# Side-chain swaps in an antibody Fv directed at SinR

The target was the HTH-type transcriptional regulator SinR from Planctomycetota.

Target sequence: MSQEGKSFGQVLRERRIAKGYSLRKFAEMVGVSPTYLSQVEQGKVDKPPTAERVRRMAELLGENVDELSALAGRMPADIQGIIKQQPTQMPELLREASGLTPEQLKQFIAKMRRAKEKDQ

Starting Fv, with the heavy chain (HC) and light chain (LC) each numbered sequentially: VH: EVQLVQSGAEVKKPGESLKISCKGSGYTFTSFIIGWVRQMPGKGLEWMGYIKPYNSYTRYSEKFKVQVTISADKSISTAYLQWSSLKASDTAMYYCARMDRPGGGYGSYGVWGQGTLVTVSS VL: DIVMTQTPLSLSVTPGQPASISCRSSQSLVDDDGETYLHWYLQKPGQSPQLLIYEVSNRFSGVPDRFSGSGSGTDFTLKISRVEAEDVGVYYCMQSLQVPYTFGQGTKVEIK

Predicted structure:
């Protein structure tokens, strides 16, 4: 999914073709025009598709919603809600986490899960 | 360190051509949009346009779209702003800026070049 | 084009006192994804602009917490809780909801 240097549109097109969907068929399933989808795949849009459309695309392609959303530069709606619930602490947490390696992040997430389970 | 380094100040006469540059370093150049902003002497900021370096997709403010050309050479991580025929009214400071990746702030310019002063006088 | 109107255009503040700058857009800056594309920049004397606040209220990396943004729809406010000498410069709001992106006229902040 995440390949350095590839745009959202490039990845979207590659995954669509790999899944065997024509441009028109996939556009219909997502609920957009074929012209719009073509422009998205070519990177000829001012904004990426909405978070809801990216989620739908990820579901149709069997892709990870969070990874595809990040590539599109969209924050999933559920994450937006989480941040709004803790509007000072969540941005601070994200800034503190920004320098961690993927392995460090996995370990940190595992520690948080264990702590939450103990409190239940 | 993420940086945008612009070419030096220019003194030109009306009718001359000019191409100023903006070199990005410390990041993957093709992953970010580069915008250009004009500031006339003593005036505010004016957005001129942007480019996606990986595919050269460009958008311009209508005011500028026939006045300048925005381009990029991704092989040397450089964006350009170019005039074919300068006018005295083109005298201004010109900034390039990198649009941050969306995720909480797309459409904002988080990294700015130092500016290129262009002076056009008879 | 979306017109961005700042008030006041000039502000003189005693050090340590608060400052507040208003920015009004000619149309809503909320897109159908629920996000609001309003940003604040500071241009200190002789320097390039620098990003302070993105998407109404999010402080950019390295920006002191005395800066805060608020607002919704068409009305936005930048606040400086205690103005310091280093805060002198011109403040701009900018919308990136649609091309062309547009800036407010700027608000010059200076120390008394």
């Amino acid at each position: 999914m995440s390949q350095e240097g590839k745009s959202f549109g490039q990845v979207l097109r590659e995954r669509r073709i790999a899944k065997g969907y024509s441009l028109r068929k996939f556009a219909e399933m997502v609920g957009v025009s074929p012209t719009y989808l073509s422009q998205v795949e070519q990177g000829k849009v001012d904004k990426p598709p909405t978070a809801e459309r990216v989620r739908r695309m990820a579901e149709l392609l069997g892709e990870n919603v969070d990874e595809l959303s990040a590539l599109a530069g969209r924050m999933p709606a559920d994450i937006q809600g989480i941040i709004k619930q803790q509007p000072t602490q969540m941005p601070e947490l994200l800034r503190e986490a920004s320098g961690l390696t993927p392995e460090q992040l996995k370990q940190f997430i595992a520690k948080m899960r264990r702590a939450k389970e103990k409190d239940q | 360190e993420v940086q945008l380094v612009q070419s030096g100040a220019e003194v030109k006469k009306p009718g001359e051509s000019l191409k100023i540059s903006c070199k990005g370093s410390g990041y993957t150049f093709t992953s970010f949009i580069i915008g250009w902003v004009r500031q006339m002497p003593g005036k505010g900021l004016e957005w001129m346009g942007y480019i996606k370096p990986y595919n050269s997709y460009t958008r311009y403010s209508e005011k500028f779209k026939v006045q300048v050309t925005i381009s990029a050479d991704k092989s040397i991580s450089t964006a350009y702003l170019q005039w074919s025929s300068l006018k005295a009214s083109d005298t201004a400071m010109y900034y390039c800026a990198r649009m941050d990746r969306p995720g909480g702030g797309y459409g904002s310019y988080g990294v700015w070049g130092q500016g290129t002063l262009v002076t056009v006088s008879s | 084009d979306i017109v961005m109107t700042q008030t006041p255009l000039s502000l003189s503040v005693t050090p340590g006192q608060p400052a507040s700058i208003s920015c009004r857009s000619s149309q809503s800056l909320v897109d159908d994804d629920g996000e609001t594309y309003l940003h604040w920049y500071l241009q200190k004397p002789g320097q390039s602009p620098q990003l302070l606040i993105y998407e109404v209220s999010n402080r950019f990396s390295g920006v002191p917490d005395r800066f805060s943004g608020s607002g919704s729809g068409t009305d936005f406010t930048l606040k400086i809780s205690r103005v310091e000498a280093e805060d002198v410069g011109v403040y701009y709001c900018m919308q990136s909801l649609q091309v062309p992106y547009t800036f407010g006229q700027g608000t010059k902040v200076e120390i008394k």

All structures were computational predictions, and all outcomes were calculated from the modelled interfaces rather than measured.

## Trial 1: LC Y37->V and LC V99->T

Against the running best, initially the starting design, the LC Y37->V and LC V99->T variant lost heavily on predicted affinity. LC Y37 in CDR-L1 had hydrogen-bonded to target R74, while LC V99 in CDR-L3 had only grazed target D46. The variant could not be placed reliably on SinR. Valine is short and lacks a hydroxyl, so loss of the R74 bond was a plausible cause, although the swaps were not separated.

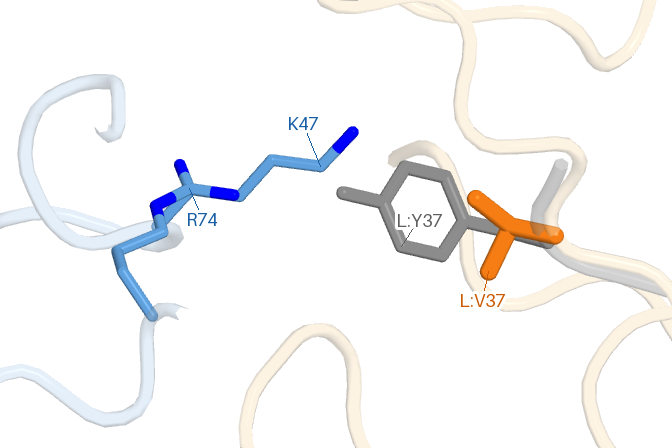
LC Y37->V laid onto the earlier pose near target K47 and R74, with the old side chain gray, the new one orange and target residues blue. Dashes in these pictures mark polar contacts in a single prediction; the description keeps to bonds found in a majority of the models.

## Trial 2: HC Y57->H and LC V99->H

Against SinR, the HC Y57->H and LC V99->H variant was predicted to perform worse than the running best. HC Y57 in CDR-H2 had rested against target K44 and V45 and hydrogen-bonded to D46, the residue that LC V99 brushed. No dependable model of the new contacts emerged. Histidine retains a ring but has less reach than tyrosine, and it may also have fitted poorly in place of the small valine.

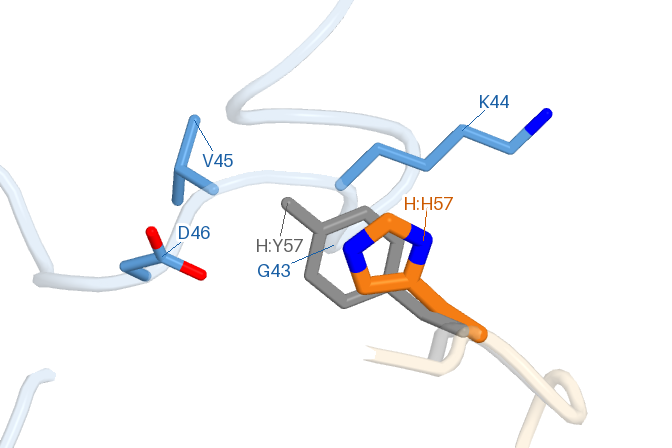
HC Y57->H laid onto the earlier pose, with target G43, K44, V45 and D46.

## Trial 3: HC K52->L and HC Y57->T

The next trial concerned HC K52->L and HC Y57->T, which greatly hurt predicted binding. HC K52 in CDR-H2 had hydrogen-bonded to the backbone of target G43 and V45. A lysine amine suits exposed carbonyls, whereas a leucine side chain cannot donate to them, and threonine lacks the ring with which HC Y57 had covered target K44 and V45. Either loss could have mattered, but the variant's position was too uncertain to tell.

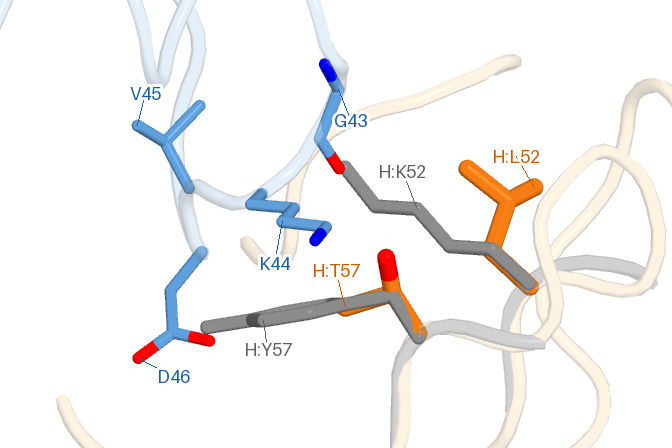
HC K52->L and HC Y57->T laid onto the earlier pose, with target G43, K44, V45 and D46.

## Trial 4: HC Y57->N and LC Y37->W

Much weaker binding was computed for HC Y57->N with LC Y37->W. The original tyrosines had hydrogen-bonded to target D46 and R74, respectively, and their replacements yielded no trustworthy complex. Asparagine gave up aromatic surface, while tryptophan added bulk and lacked the hydroxyl. At least one site may therefore have needed tyrosine's combination of a flat ring and a polar tip.

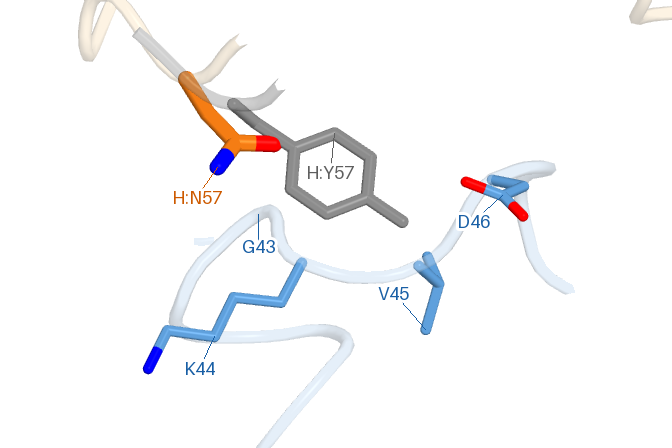
HC Y57->N beside target G43, K44, V45 and D46.

## Trial 5: LC D32->H and LC V99->R

The LC D32->H and LC V99->R variant fell far behind the running best on predicted affinity. LC D32 in CDR-L1 had made only glancing contact with target T50, as had LC V99 with target D46, and the variant had no well-defined placement. Such marginal contacts did not explain the loss. Both swaps made the light chain less negative, which may have been unfavorable near target K47 and R74.

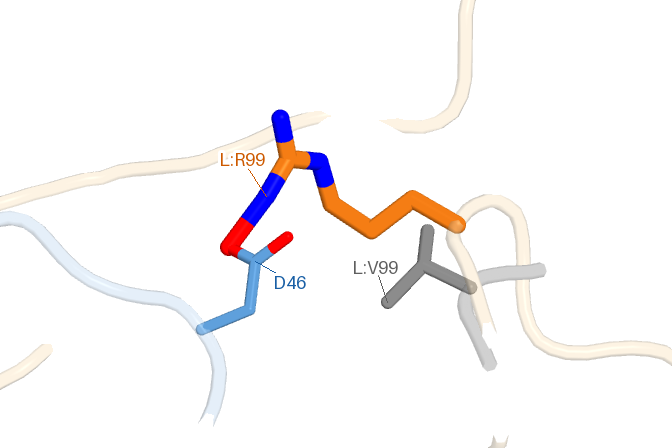
LC V99->R beside target D46.

## Trial 6: HC Y106->S and LC L97->K

Against the target, the HC Y106->S and LC L97->K variant was predicted to perform better than the running best, and both swaps were carried forward. HC Y106 in CDR-H3 had lain against target K47 and R74 and hydrogen-bonded to R74. Serine kept the K47 packing and bonded to the backbone of target D46 through both its side chain and its main chain, suggesting that a smaller residue let the loop approach more closely.

In CDR-L3, LC K97 retained the backbone hydrogen bond that leucine had made to target K47. Elsewhere, LC D31 and LC D33 gained packing against target K47 and R74, respectively. The improvement came even though HC Y57 lost its contacts with target V45 and D46, and HC R101 approached the like charge of target R74. This trial alone could not divide the credit between the swaps.

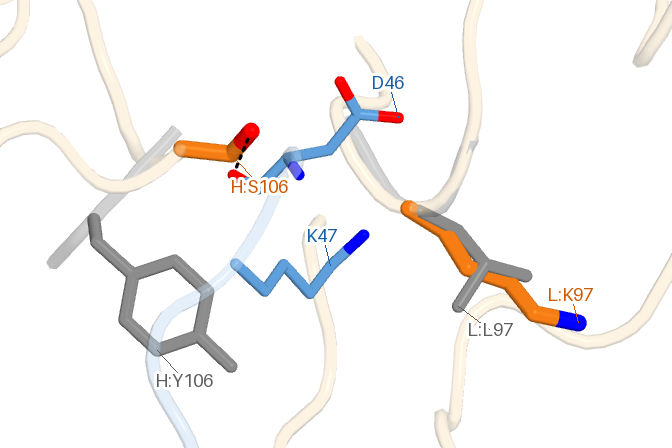
HC Y106->S and LC L97->K near target D46 and K47, with the old binder laid onto the new pose.

## Trial 7: HC I33->T

The swap considered next, HC I33->T, left predicted binding essentially unchanged and was not retained. Neither residue at this CDR-H1 position held a persistent contact with SinR, which probably explained the tolerance. HC S106 lost its side-chain bond to the target D46 backbone without evident cost.

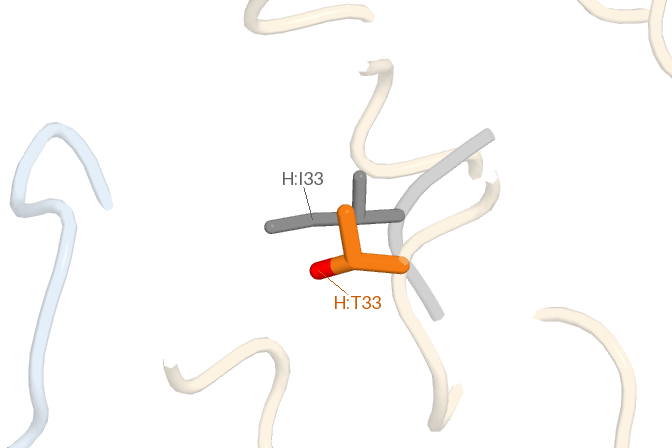
HC I33->T, with no target residue near enough to be drawn.

## Trial 8: HC R101->I and LC V99->R

For HC R101->I with LC V99->R, the computed binding was far weaker. HC R101 in CDR-H3 had packed against target P48 and G73 while lying close to R74. Isoleucine removed that possible repulsion but also shortened the side chain, and no credible binding arrangement was found. LC V99->R, beside target D46, had now appeared in two large losses, so the heavy-chain swap could not be blamed alone.

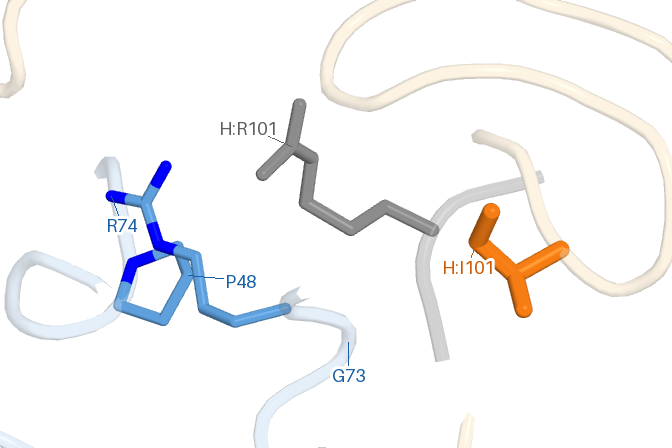
HC R101->I laid onto the earlier pose, with target P48, G73 and R74.

## Trial 9: HC Y57->F and HC P102->F

Against the running best, the HC Y57->F and HC P102->F variant lost on predicted affinity. HC F57 preserved the tyrosine's packing against target K44. In CDR-H3, HC P102 had fitted against target G73 with a hydrogen bond between their backbones, whereas phenylalanine merely skimmed G73 and M75. The main-chain bond between HC S106 and target D46 also disappeared, and new bonds from HC R101 to the backbone of target A70 and L71 did not compensate. The contacts pointed toward the loss of proline, whose rigid ring may have shaped the loop, but that swap was not isolated.

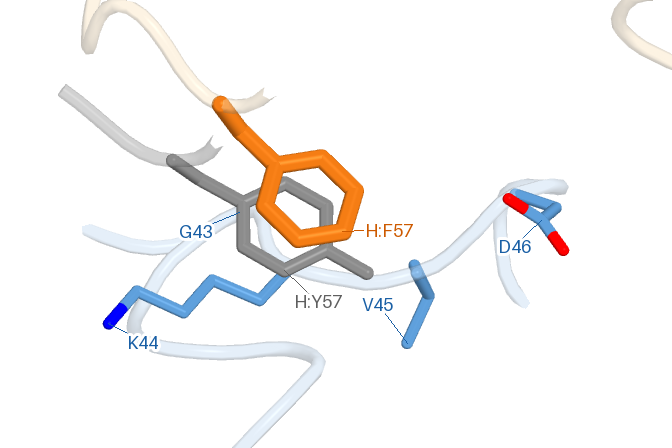
HC Y57->F beside target G43, K44, V45 and D46.

## Trial 10: HC P102->F and LC K97->L

The HC P102->F and LC K97->L variant was predicted to perform far worse against SinR than the running best. The swaps replaced the proline facing target G73 and the lysine whose backbone bonded to target K47, and the resulting complex could not be modelled with confidence. Leucine had made that same backbone bond in the starting design, so suspicion again fell on HC F102, although the contacts did not explain why this loss was larger.

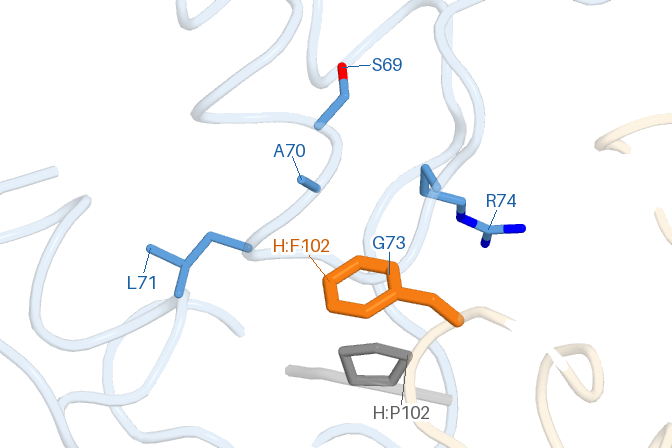
HC P102->F laid onto the earlier pose, with target S69, A70, L71, G73 and R74.

## Trial 11: HC Y54->N and HC S106->R

This trial paired HC Y54->N with HC S106->R, and predicted binding suffered severely. HC Y54 in CDR-H2 had leaned on target S7, while HC S106 had sat against target K47 and bonded to the D46 backbone. The new contacts could not be established. Arginine may have crowded this site and repelled K47, and asparagine may have offered too little surface to S7.

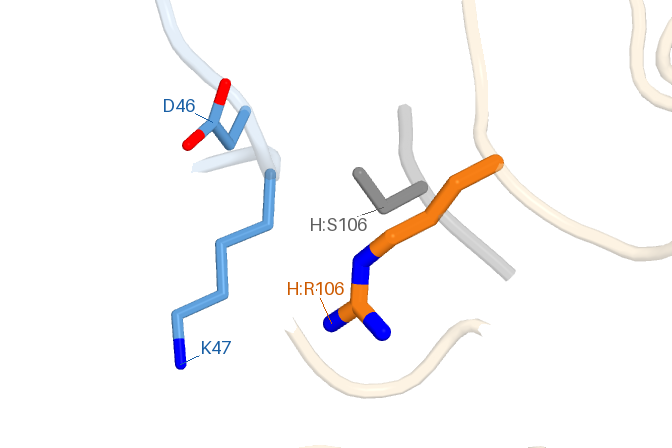
HC S106->R beside target D46 and K47.

## Trial 12: HC R59->H

Much weaker binding was computed for HC R59->H alone. This CDR-H2 arginine had formed a salt bridge with target D46, and the variant had no convincing orientation on SinR. Histidine is shorter and mostly uncharged at neutral pH, so it probably supplied neither the reach nor the charge suited to the aspartate.

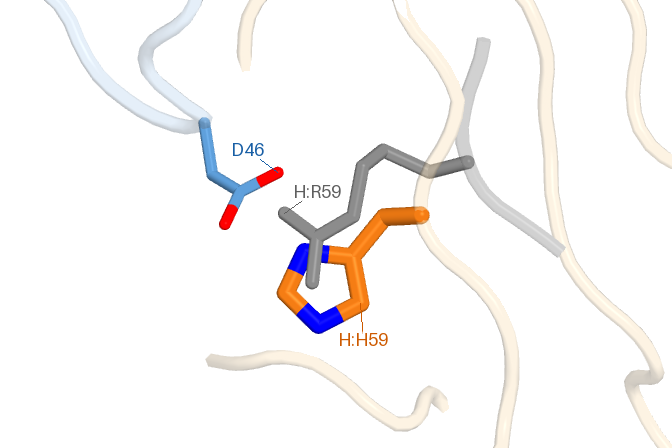
HC R59->H beside target D46.

## Trial 13: HC D100->L and LC V56->A

Against the running best, the HC D100->L and LC V56->A variant won on predicted affinity, and both swaps were kept. Neither position, in CDR-H3 and CDR-L2 respectively, contacted SinR consistently before or after. The effect was presumably indirect, perhaps through altered loop packing, and could not be assigned to either swap.

CDR-L1 gained hydrogen bonds from LC D33 to target T50, LC E35 to target Q80 and LC Y37 to target R74, while HC R101 no longer sat near the charge of R74. Target D46 lost its main-chain bond with HC S106 and its salt bridge with HC R59, so that bridge alone might not account for the arginine's importance.

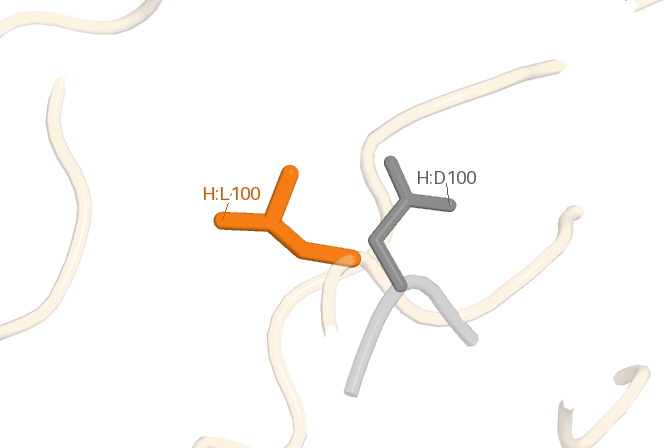
HC D100->L, with no target residue near enough to be drawn.

## Trial 14: HC N55->S

Against the target, the HC N55->S variant performed worse than the running best in the predictions. HC N55 in CDR-H2 had hydrogen-bonded to the backbone of target Q42 and G43, which serine scarcely reached. Serine was probably too short to stand in for the amide, and a new bond from HC Y54 to target Q10 did not make up the difference.

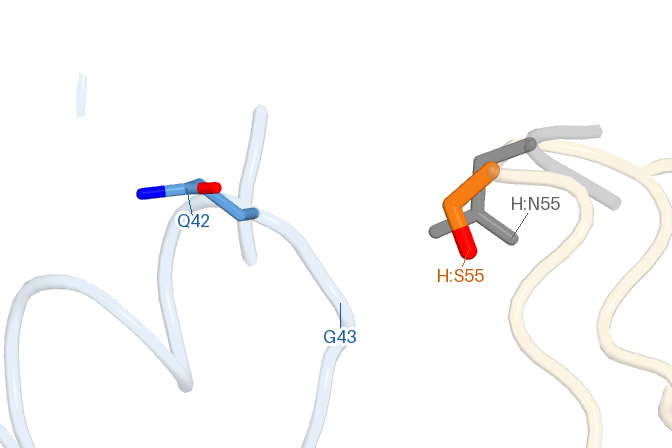
HC N55->S beside target Q42 and G43.

## Trial 15: HC N55->D

Another swap at this position, HC N55->D, also hurt predicted binding. Aspartate matches asparagine in size, yet it too kept only faint contact with target Q42 and G43. HC Y54 again bonded to target Q10 but left S7, and LC E35 lost its bond to target Q80. Together, these trials suggested that this stretch of backbone needed a hydrogen-bond donor of sufficient length: serine lacked the length and aspartate the donor.

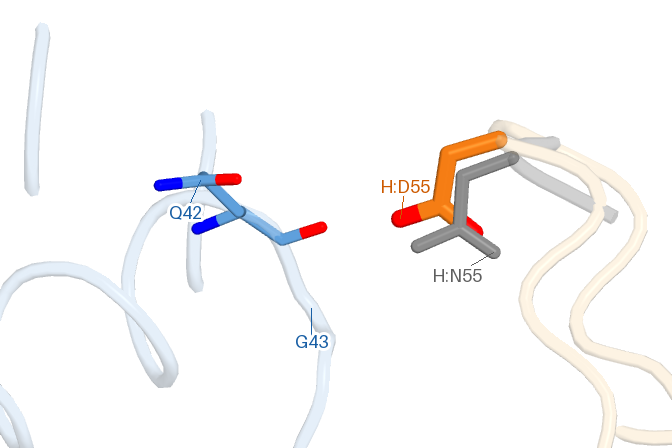
HC N55->D beside target Q42 and G43.

## Trial 16: HC G103->E

Tighter binding was computed for HC G103->E, and this variant became the running best. The CDR-H3 glycine had only brushed target P48, L71 and A72, whereas glutamate packed against F8, P48 and A72. These partners are nonpolar and no salt bridge appeared, so the benefit probably came from glutamate's methylene groups filling unused space. The gain held despite the loss of the backbone bond between HC P102 and target G73, the bond from LC D33 to target T50, and the packing of LC R59 against target R95.

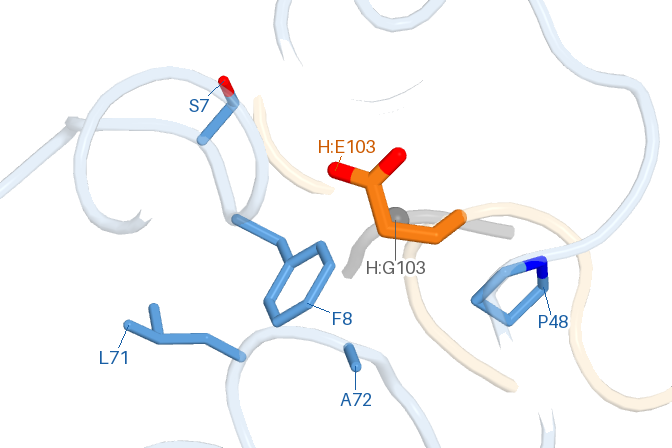
HC G103->E among target S7, F8, P48, L71 and A72.

## Trial 17: LC K97->L

The LC K97->L variant roughly tied with the running best on predicted affinity, so lysine stayed. By this stage LC K97 hardly contacted target K47. Leucine restored the backbone bond to K47 and LC D31 gained a salt bridge to it, while LC S96 lost its own backbone bond there. This apparently even exchange suggested that HC S106 had mattered more in trial 6, and HC F102 in trial 10, although the surrounding sequence had since changed.

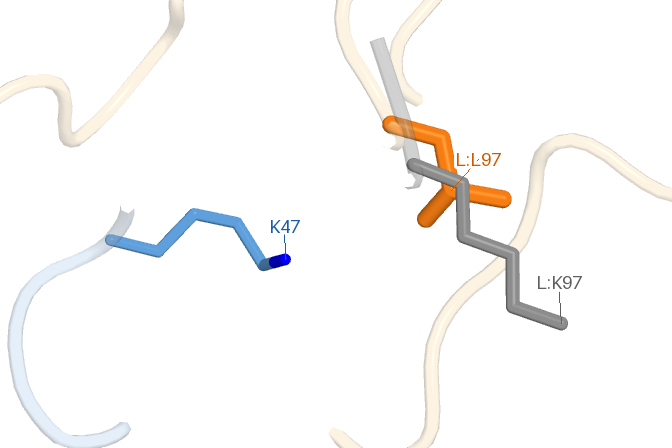
LC K97->L beside target K47.

## The final design and what SinR favored

The overall best design, from trial 16, carried HC D100->L, HC G103->E, HC Y106->S, LC V56->A and LC L97->K. It was predicted to bind far better than the starting design, with moderate confidence in the modelled interface.

Final sequence: VH: EVQLVQSGAEVKKPGESLKISCKGSGYTFTSFIIGWVRQMPGKGLEWMGYIKPYNSYTRYSEKFKVQVTISADKSISTAYLQWSSLKASDTAMYYCARMLRPEGGSGSYGVWGQGTLVTVSS VL: DIVMTQTPLSLSVTPGQPASISCRSSQSLVDDDGETYLHWYLQKPGQSPQLLIYEASNRFSGVPDRFSGSGSGTDFTLKISRVEAEDVGVYYCMQSKQVPYTFGQGTKVEIK

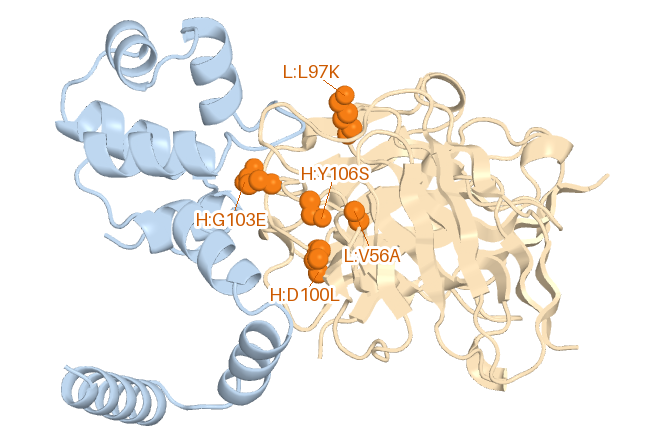
The whole final complex, with SinR pale blue, the binder pale orange and side chains that differ from the start shown as orange spheres.

The predictions favored leaving CDR-H2 intact along target Q42 to D46. HC K52 and HC N55 supplied donors to the target backbone, HC Y50 and HC R59 met D46 with a hydroxyl and a long cationic side chain, and the rings of HC Y54 and HC Y57 covered target S7 and K44–V45, respectively. Single swaps supported HC N55 and HC R59 most directly.

In CDR-H3, they favored HC R101 and the compact HC P102 against target G73, a side chain at HC 103 able to pack against target F8, P48 and A72, and probably a small polar residue at HC 106. The light chain met the target's basic residues, with acidic LC D33 pairing with R74, and the LC Y37 ring and LC S96 backbone holding K47. HC L100 and LC A56 were favored as a pair away from direct contact, while LC 97 accepted lysine or leucine.

The predictions argued against serine or aspartate at HC 55 and histidine at HC 59. On the weaker evidence of paired swaps, they also disfavored phenylalanine at HC 102, arginine at HC 106 or LC 99, and replacement of HC K52 or the tyrosines at HC 54, HC 57 and LC 37.